# Substitutions in a minibinder against a DUF4440 domain-containing protein

The binder covered a mixed surface on its target, a DUF4440 domain-containing protein: two neighbouring phenylalanines where a loop runs into a strand, a polar helical stretch, and a loop carrying tyrosine, glutamine and arginine. All structures and binding effects described here were predicted by computer, and none was measured at the bench.

Target sequence: MSEDQVRAVTERWAQAERASDAAAMGELLDADFRGVGPFGFVLDRQQWLDRYEGGLTITAFEWQDPQVRVFGDSAIVIGTQDQKASYQGRPSDGRFRGTQVLVRRGDEWLIAGLHLSPQRQP

Starting binder, 83 residues: MTFKEAGKDVLDQAEEKGIPLHEAIEIAEVMYAVNKTKDEALIRSFKAALSENLPGEVDVEVGEDSVAIVDENGEVILEMRFN

Modelled complex:
């Protein structure tokens, strides 16, 4: 039950990223969300949502092999984010190992943290 | 000024300075957030991450319509202008 709920949230997260859908993403992020990019820069929930206003154009986005572990009212998801993108006309393809931390708030699971690290492109 | 316009200028500067594209994108996103909020905690976190990513000591200067990353000599490394 909790594992299935967490899996549904992380899959909806990937769909929201793929679509650059700030409203959908906002429904998935905890109010105290922090996202850490592959170079160690930290954004809060609104700052993370504001990324979609920029010059990012995603042409493909995959959340590969997410592994869900549940610890009572918290969960960790580890997967691989593989994207084809451009930023202001420059190719910005990337492959990142991703860790998500989720918390349960009442009957909802929300993403409270995301941390990316770079992986070498094959 | 839109995020796209401000971000593009910073990416051009980063290219000239040899800063890798994905690093420059992250920096630009945070520079935009710093200007939008003036949040002190964000500025402190940004300075810490910059120190791990750029050579030498750097500082963040926040103006009314600009955000600049400067080196220890006060020379601009990257600047995002909003006017």
């Amino acid at each position: 039950m909790s594992e299935d709920q967490v899996r549904a949230v992380t899959e909806r997260w990937a769909q929201a990223e793929r679509a650059s859908d700030a409203a959908a993403m906002g429904e998935l992020l905890d109010a105290d969300f922090r996202g850490v990019g592959p170079f160690g820069f930290v954004l809060d929930r609104q700052q993370w949502l504001d990324r979609y206003e920029g010059g990012l154009t995603i042409t493909a986005f995959e959340w590969q092999d997410p592994q869900v572990r549940v610890f009572g009212d918290s969960a960790i998801v580890i997967g691989t984010q593989d994207q084809k993108a451009s930023y202001q006309g420059r190719p910005s393809d990337g492959r990142f190992r991703g860790t998500q931390v989720l918390v349960r708030r009442g009957d909802e699971w929300l993403i409270a943290g995301l941390h990316l690290s770079p992986q070498r492109q094959p | 000024m839109t995020f796209k316009e401000a971000g593009k200028d910073v990416l051009d500067q980063a290219e000239e300075k040899g800063i890798p594209l994905h690093e420059a994108i992250e920096i630009a996103e945070v520079m935009y957030a710093v200007n939008k909020t003036k949040d002190e905690a964000l500025i402190r976190s940004f300075k810490a991450a910059l120190s791990e990513n750029l050579p030498g000591e750097v500082d963040v200067e926040v103006g009314e319509d600009s955000v600049a990353i400067v080196d220890e000599n006060g020379e601009v490394i990257l600047e995002m202008r909003f006017n």

Binder helix 1 lay along target Gly54, Tyr87, Gln88 and Arg90. Helix 2 crossed target Phe39 and Phe41, and helix 3 also rested on Phe41. Each variant was made from the incumbent, the best design up to that point. Below, residues belong to the binder unless identified as the target's.

## Lys8Leu, Glu26His, Val30Ile and Ser45Leu

When the binder took on Lys8Leu, Glu26His, Val30Ile and Ser45Leu, its predicted engagement was severely impaired, and no reliable binding arrangement emerged. Glu26 in helix 2 had hydrogen-bonded to the backbone of target Phe39 and Phe41. Losing its carboxylate was a plausible cause, though inseparable from the other changes.

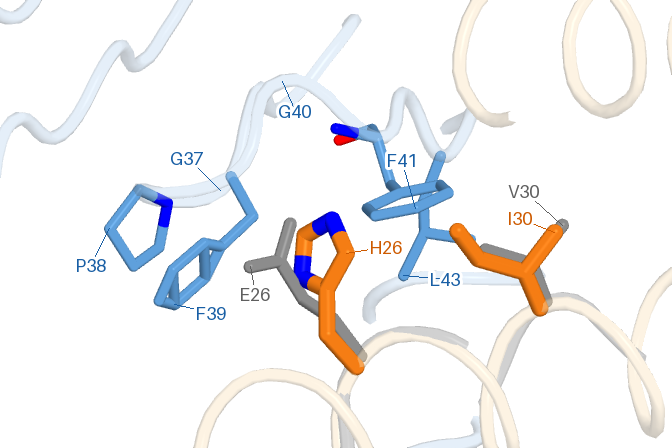
Glu26His and Val30Ile overlaid on the earlier pose near target Phe39 and Phe41, with old side chains gray, new ones orange and target residues blue. Throughout, dashed lines are the polar contacts of just the one model drawn; some don't hold up in repeat predictions, and the text doesn't count them.

## Glu29Gln

Glu29Gln pushed predicted binding neither up nor down. This helix 2 residue still lay against target Arg51 and added target Leu43, suggesting that its charge was dispensable. The starting design remained the incumbent.

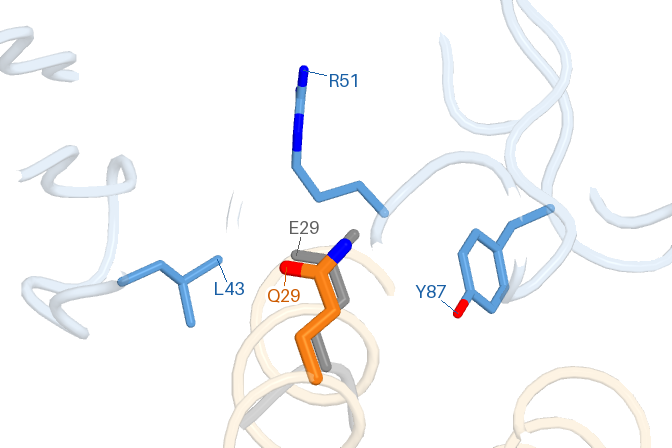
Glu29Gln beside target Leu43, Arg51 and Tyr87.

## Ala49Thr

Ala49Thr signalled a possible gain in computed affinity and was carried forward. Both residues touched target Phe41 from helix 3, while Leu21 lost contact with target Arg90. The larger threonine may have fitted the ring more closely, but the contacts alone did not explain the gain.

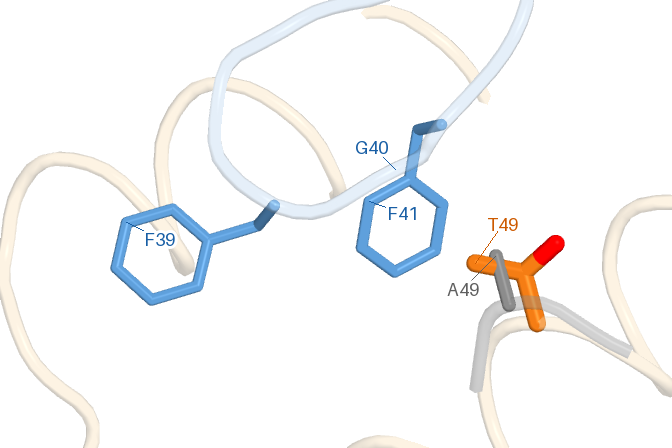
Ala49Thr beside target Phe39, Gly40 and Phe41.

## Leu50Phe

The binder bearing Leu50Phe fell far below the incumbent in predicted binding. This helix 3 position still met target Phe41, but Asn53 lost that ring and Glu26 lost target Pro38. The rigid phenyl group probably crowded its neighbours.

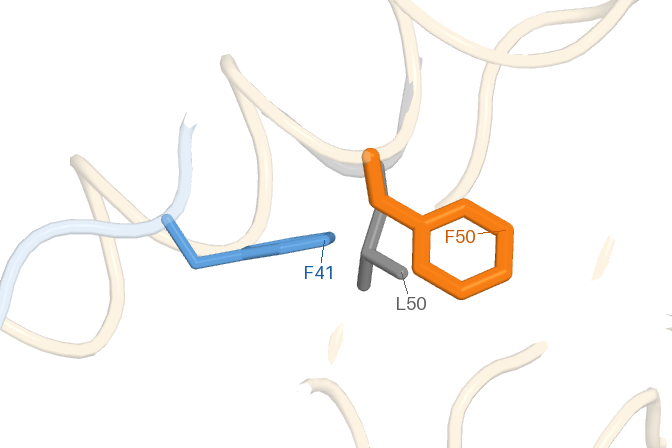
Leu50Phe beside target Phe41.

## Ala28Tyr

With Ala28Tyr, engagement was expected to be preserved. Alanine in helix 2 had only grazed target Tyr87, whereas tyrosine settled against it. The added contact brought no evident benefit and was not retained.

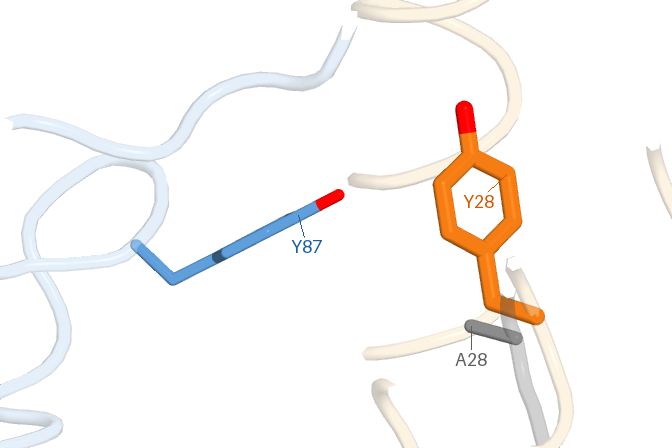
Ala28Tyr beside target Tyr87.

## Glu29Asp

Glu29Asp pushed predicted binding upward and joined the incumbent. Aspartate kept target Arg51 but gave up target Leu43 and Tyr87. Elsewhere Lys4, Leu21 and Tyr32 gained contacts with target Gln88, Arg90 and Asp50, respectively. Since glutamine had made no difference, shortening the side chain may have let the binder seat better.

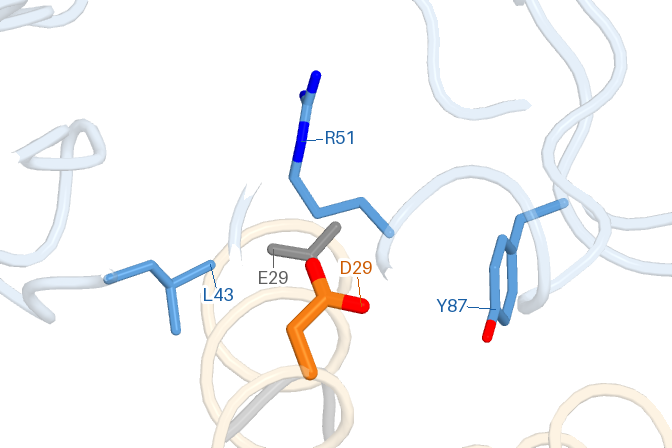
Glu29Asp near target Leu43, Arg51 and Tyr87.

## Glu23Leu

For Glu23Leu, the prediction flagged a possible affinity gain, and it was kept. Glutamate in helix 2 had touched only target Phe39, while leucine reached target Phe41 too. A nonpolar side chain presumably suited these rings better than a charge. Lys4 also gained a backbone hydrogen bond with target Glu53, although bonds to target Gln88 and Phe41 were lost.

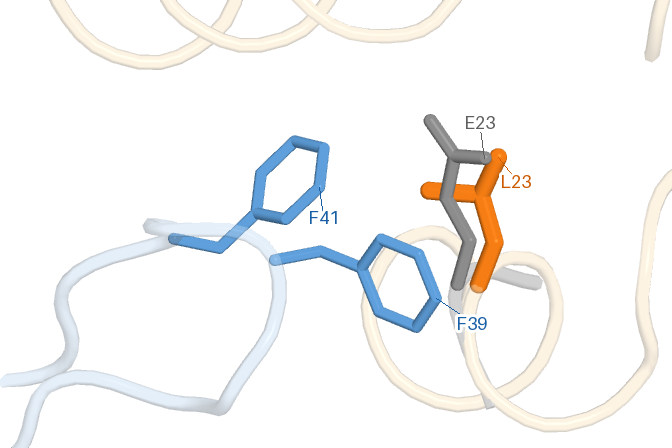
Glu23Leu beside target Phe39 and Phe41.

## Ile25Leu

The binder bearing Ile25Leu was predicted to perform like the incumbent, which stayed. Isoleucine in helix 2 had made no consistent target contact. Leucine reached target Tyr87, but as at position 28, touching that ring made little difference.

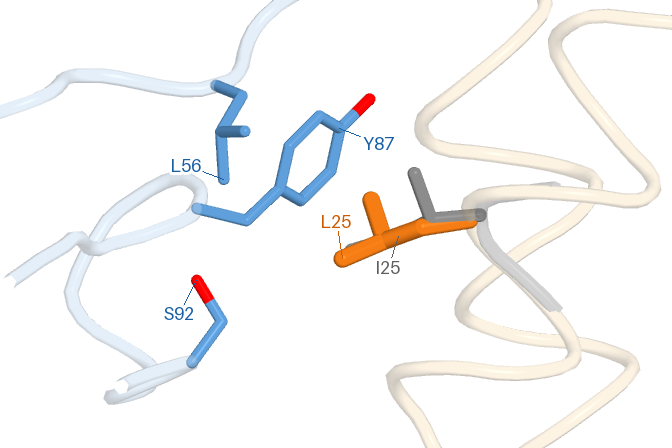
Ile25Leu near target Leu56, Tyr87 and Ser92.

## Leu23Val, Ile25Met, Ile27Tyr and Asn53Trp

Taking on Leu23Val, Ile25Met, Ile27Tyr and Asn53Trp greatly impaired modelled engagement. Val23 no longer reached target Phe41, while Met25 gained target Leu56, Tyr87 and Ser92. Tyr27 and Trp53 kept their predecessors' partners. Lost reach or added bulk around the phenylalanines could have been responsible, but neither was isolated.

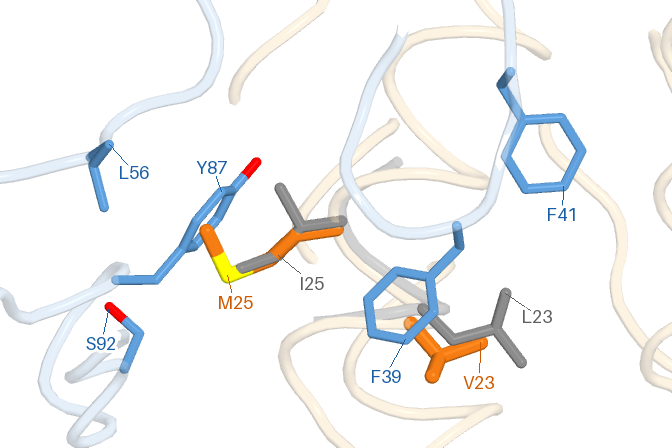
Ile25Met and Leu23Val among target Phe39, Phe41, Leu56 and Tyr87.

## Lys8Leu, Leu11Lys, Leu21Val and Glu26Phe

Together, Lys8Leu, Leu11Lys, Leu21Val and Glu26Phe drove predicted binding sharply downward, and the binder could not be placed with confidence. Phenylalanine cannot accept the hydrogen bond that Glu26 made with target Phe39, and lysine put a charge where Leu11 had met target Tyr87. Either might have contributed.

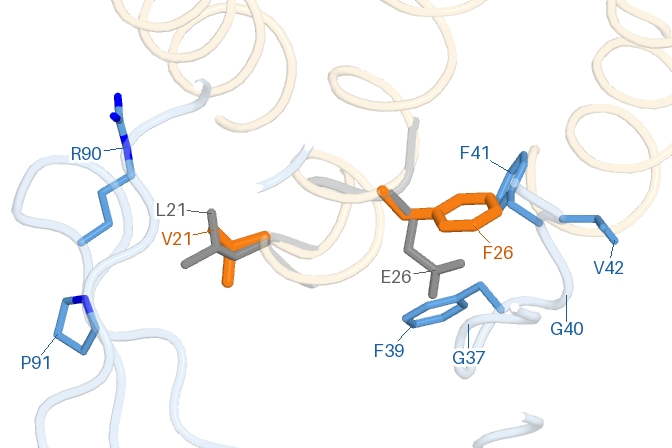
Glu26Phe and Leu21Val overlaid on the earlier pose near target Phe39, Phe41 and Arg90.

## Phe3Asn

Phe3Asn signalled a possible loss of computed affinity. Phenylalanine in helix 1 had rested on target Glu53 and Gly54, which asparagine scarcely reached, and Lys4 lost its hold on both. Glycine leaves its backbone exposed, so a broad ring probably covered this patch better than a small amide.

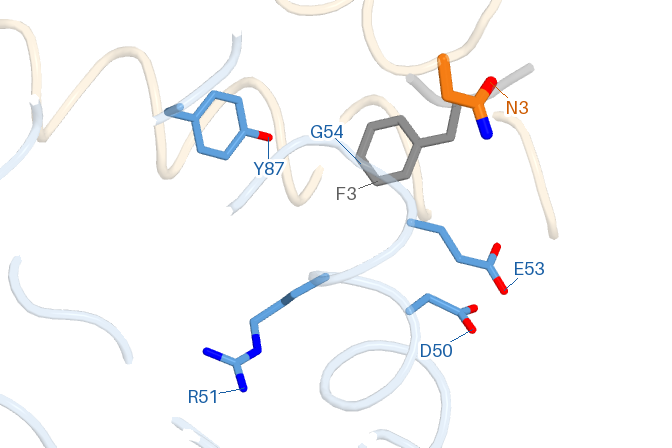
Phe3Asn near target Glu53 and Gly54.

## Glu15Asp, Ile25Leu, Val30Trp and Leu50Met

The variant bearing Glu15Asp, Ile25Leu, Val30Trp and Leu50Met underperformed the incumbent by a wide predicted margin. Asp15 kept the salt bridge to target Arg90, Leu25 met target Leu56, and Met50 stayed on target Phe41. Trp30 extended from that ring to target Val42 and Leu43, while His22 lost its hydrogen bond to target Asp93. Despite the new contacts, crowding around target Phe41 was one possible explanation.

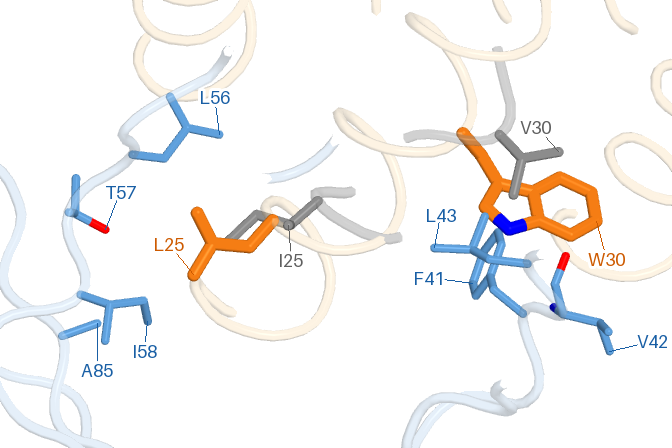
Val30Trp and Ile25Leu near target Phe41, Val42, Leu43 and Leu56.

## Asn83Arg

When the binder took on Asn83Arg, predicted engagement was preserved, and the incumbent stood. Neither residue at this chain end made lasting contact with the target.

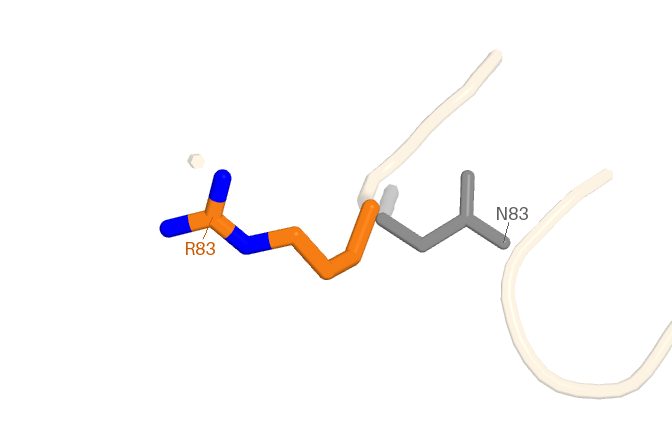
Asn83Arg, with no target residue near enough to draw.

## Leu23Trp

Leu23Trp pushed modelled binding downward. Leucine had spanned target Phe39 and Phe41, but tryptophan touched only the latter, and Asn53 lost both its packing and its hydrogen bond with target Phe39. Position 23 apparently needed moderate size as well as nonpolar character.

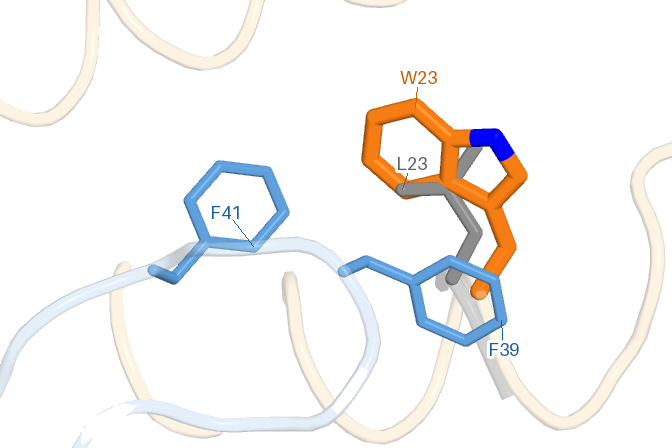
Leu23Trp beside target Phe39 and Phe41.

## Lys8Ser, His22Leu, Asp29Asn and Ser45Asp

Lys8Ser, His22Leu, Asp29Asn and Ser45Asp registered a possible gain in predicted affinity, and all four were carried forward. Position 8 moved from target Gln88 to Tyr87, forming a backbone hydrogen bond. Position 22 stayed on target Phe39, a natural partner for leucine, and exchanged a hydrogen bond to target Asp93 for contact with target Ser92. Asn29 remained against target Arg51, and Asp45 only brushed target Val42. No single substitution could be credited.

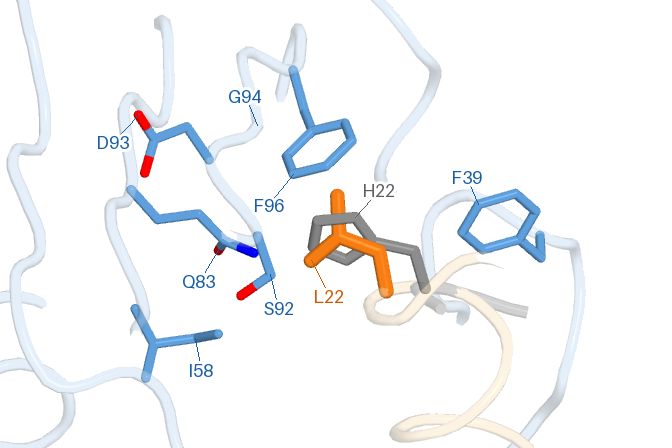
His22Leu near target Phe39, Ser92 and Asp93.

## Ile27Val

The binder bearing Ile27Val matched the incumbent in predicted binding and did not replace it. Valine still reached target Phe41 from helix 2, so isoleucine's extra carbon seemed unnecessary.

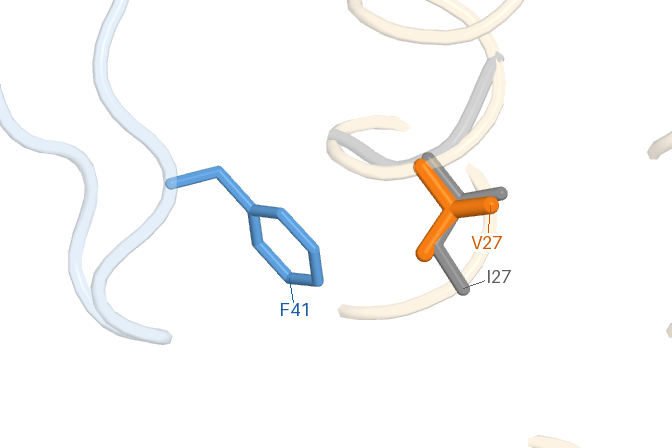
Ile27Val beside target Phe41.

## Leu22Met

With Leu22Met, expected engagement held about level, and leucine was retained. The longer methionine kept target Phe39 and Ser92 and added target Phe96, a gain perhaps offset by the cost of ordering a flexible chain.

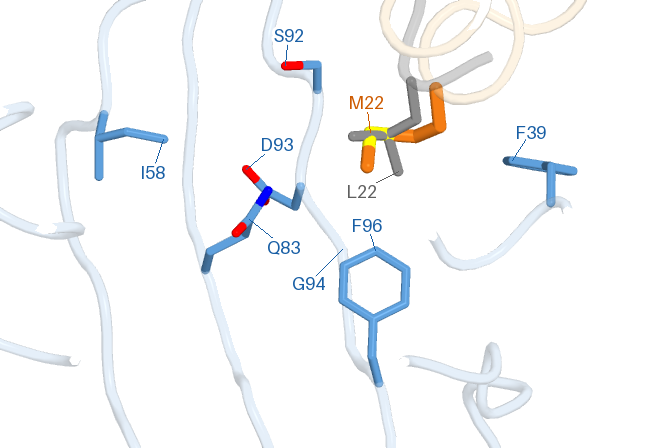
Leu22Met near target Phe39, Ser92 and Phe96.

## Phe3Arg, Asp12Glu, Asp45Glu and Ala48Glu

Phe3Arg, Asp12Glu, Asp45Glu and Ala48Glu together lowered predicted binding. Arg3 kept target Glu53 but lost Gly54, and position 12 lost its salt bridge to target Arg90. Glu45 leaned on target Val42, while Glu48 found no stable partner. The decline was consistent with Phe3Asn, although the broken salt bridge could also have mattered.

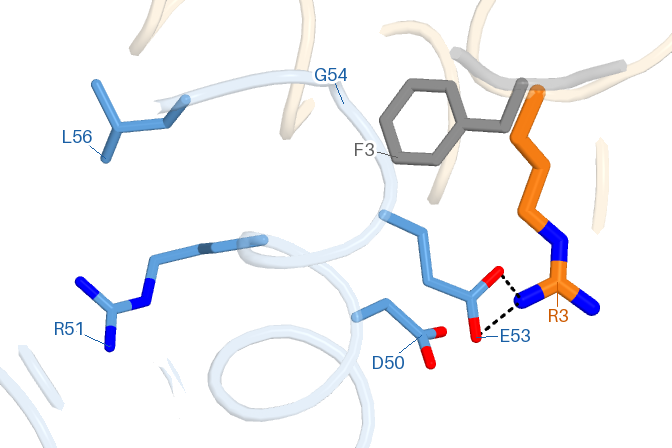
Phe3Arg near target Glu53 and Gly54.

## The resulting design

The best design carried Lys8Ser, His22Leu, Glu23Leu, Glu29Asn (by way of aspartate), Ser45Asp and Ala49Thr. Its predicted binding was far better than the starting design's, and its interface was modelled with confidence.

Final sequence: MTFKEAGSDVLDQAEEKGIPLLLAIEIANVMYAVNKTKDEALIRDFKATLSENLPGEVDVEVGEDSVAIVDENGEVILEMRFN

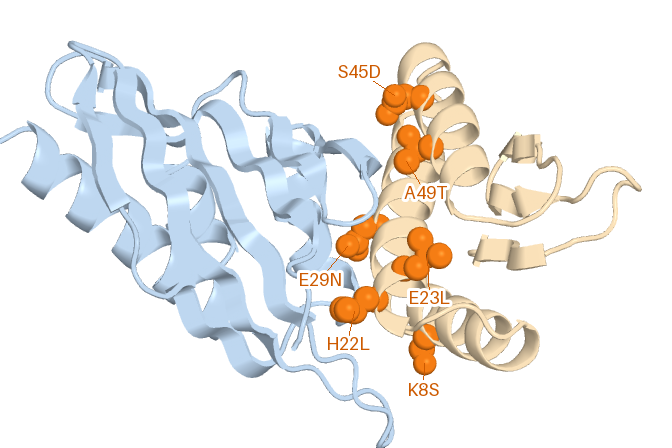
The final complex, with the target pale blue, the binder pale orange and side chains that differ from the start as orange spheres.

## What this target wants from a binder

The predictions favored a close, largely nonpolar fit around target Phe39 and Phe41. Single substitutions supported leucine at 23 and 50 and threonine at 49, while Leu22, Ile27, Val30 and Phe46 completed the cover. Glu26 and Asn53 supplied hydrogen bonds to the backbone of target Phe39.

Around this centre, they favored phenylalanine at 3 over target Gly54 and a short polar residue at 29 beside target Arg51. The best design also placed Ser8 and Leu11 on target Tyr87, and paired Asp12 and Glu15 with target Arg90 and Lys36 with target Asp50, though none of these was varied alone.

The predictions disfavored bulky aromatics at 23 and 50 and polar replacements at 3. They also argued for keeping Glu26, since both variants lacking it lost a reliable pose, albeit alongside other changes. Extra contacts from positions 25 and 28 brought no predicted benefit, so side chains sized to their sites appeared more valuable than those that simply reached further.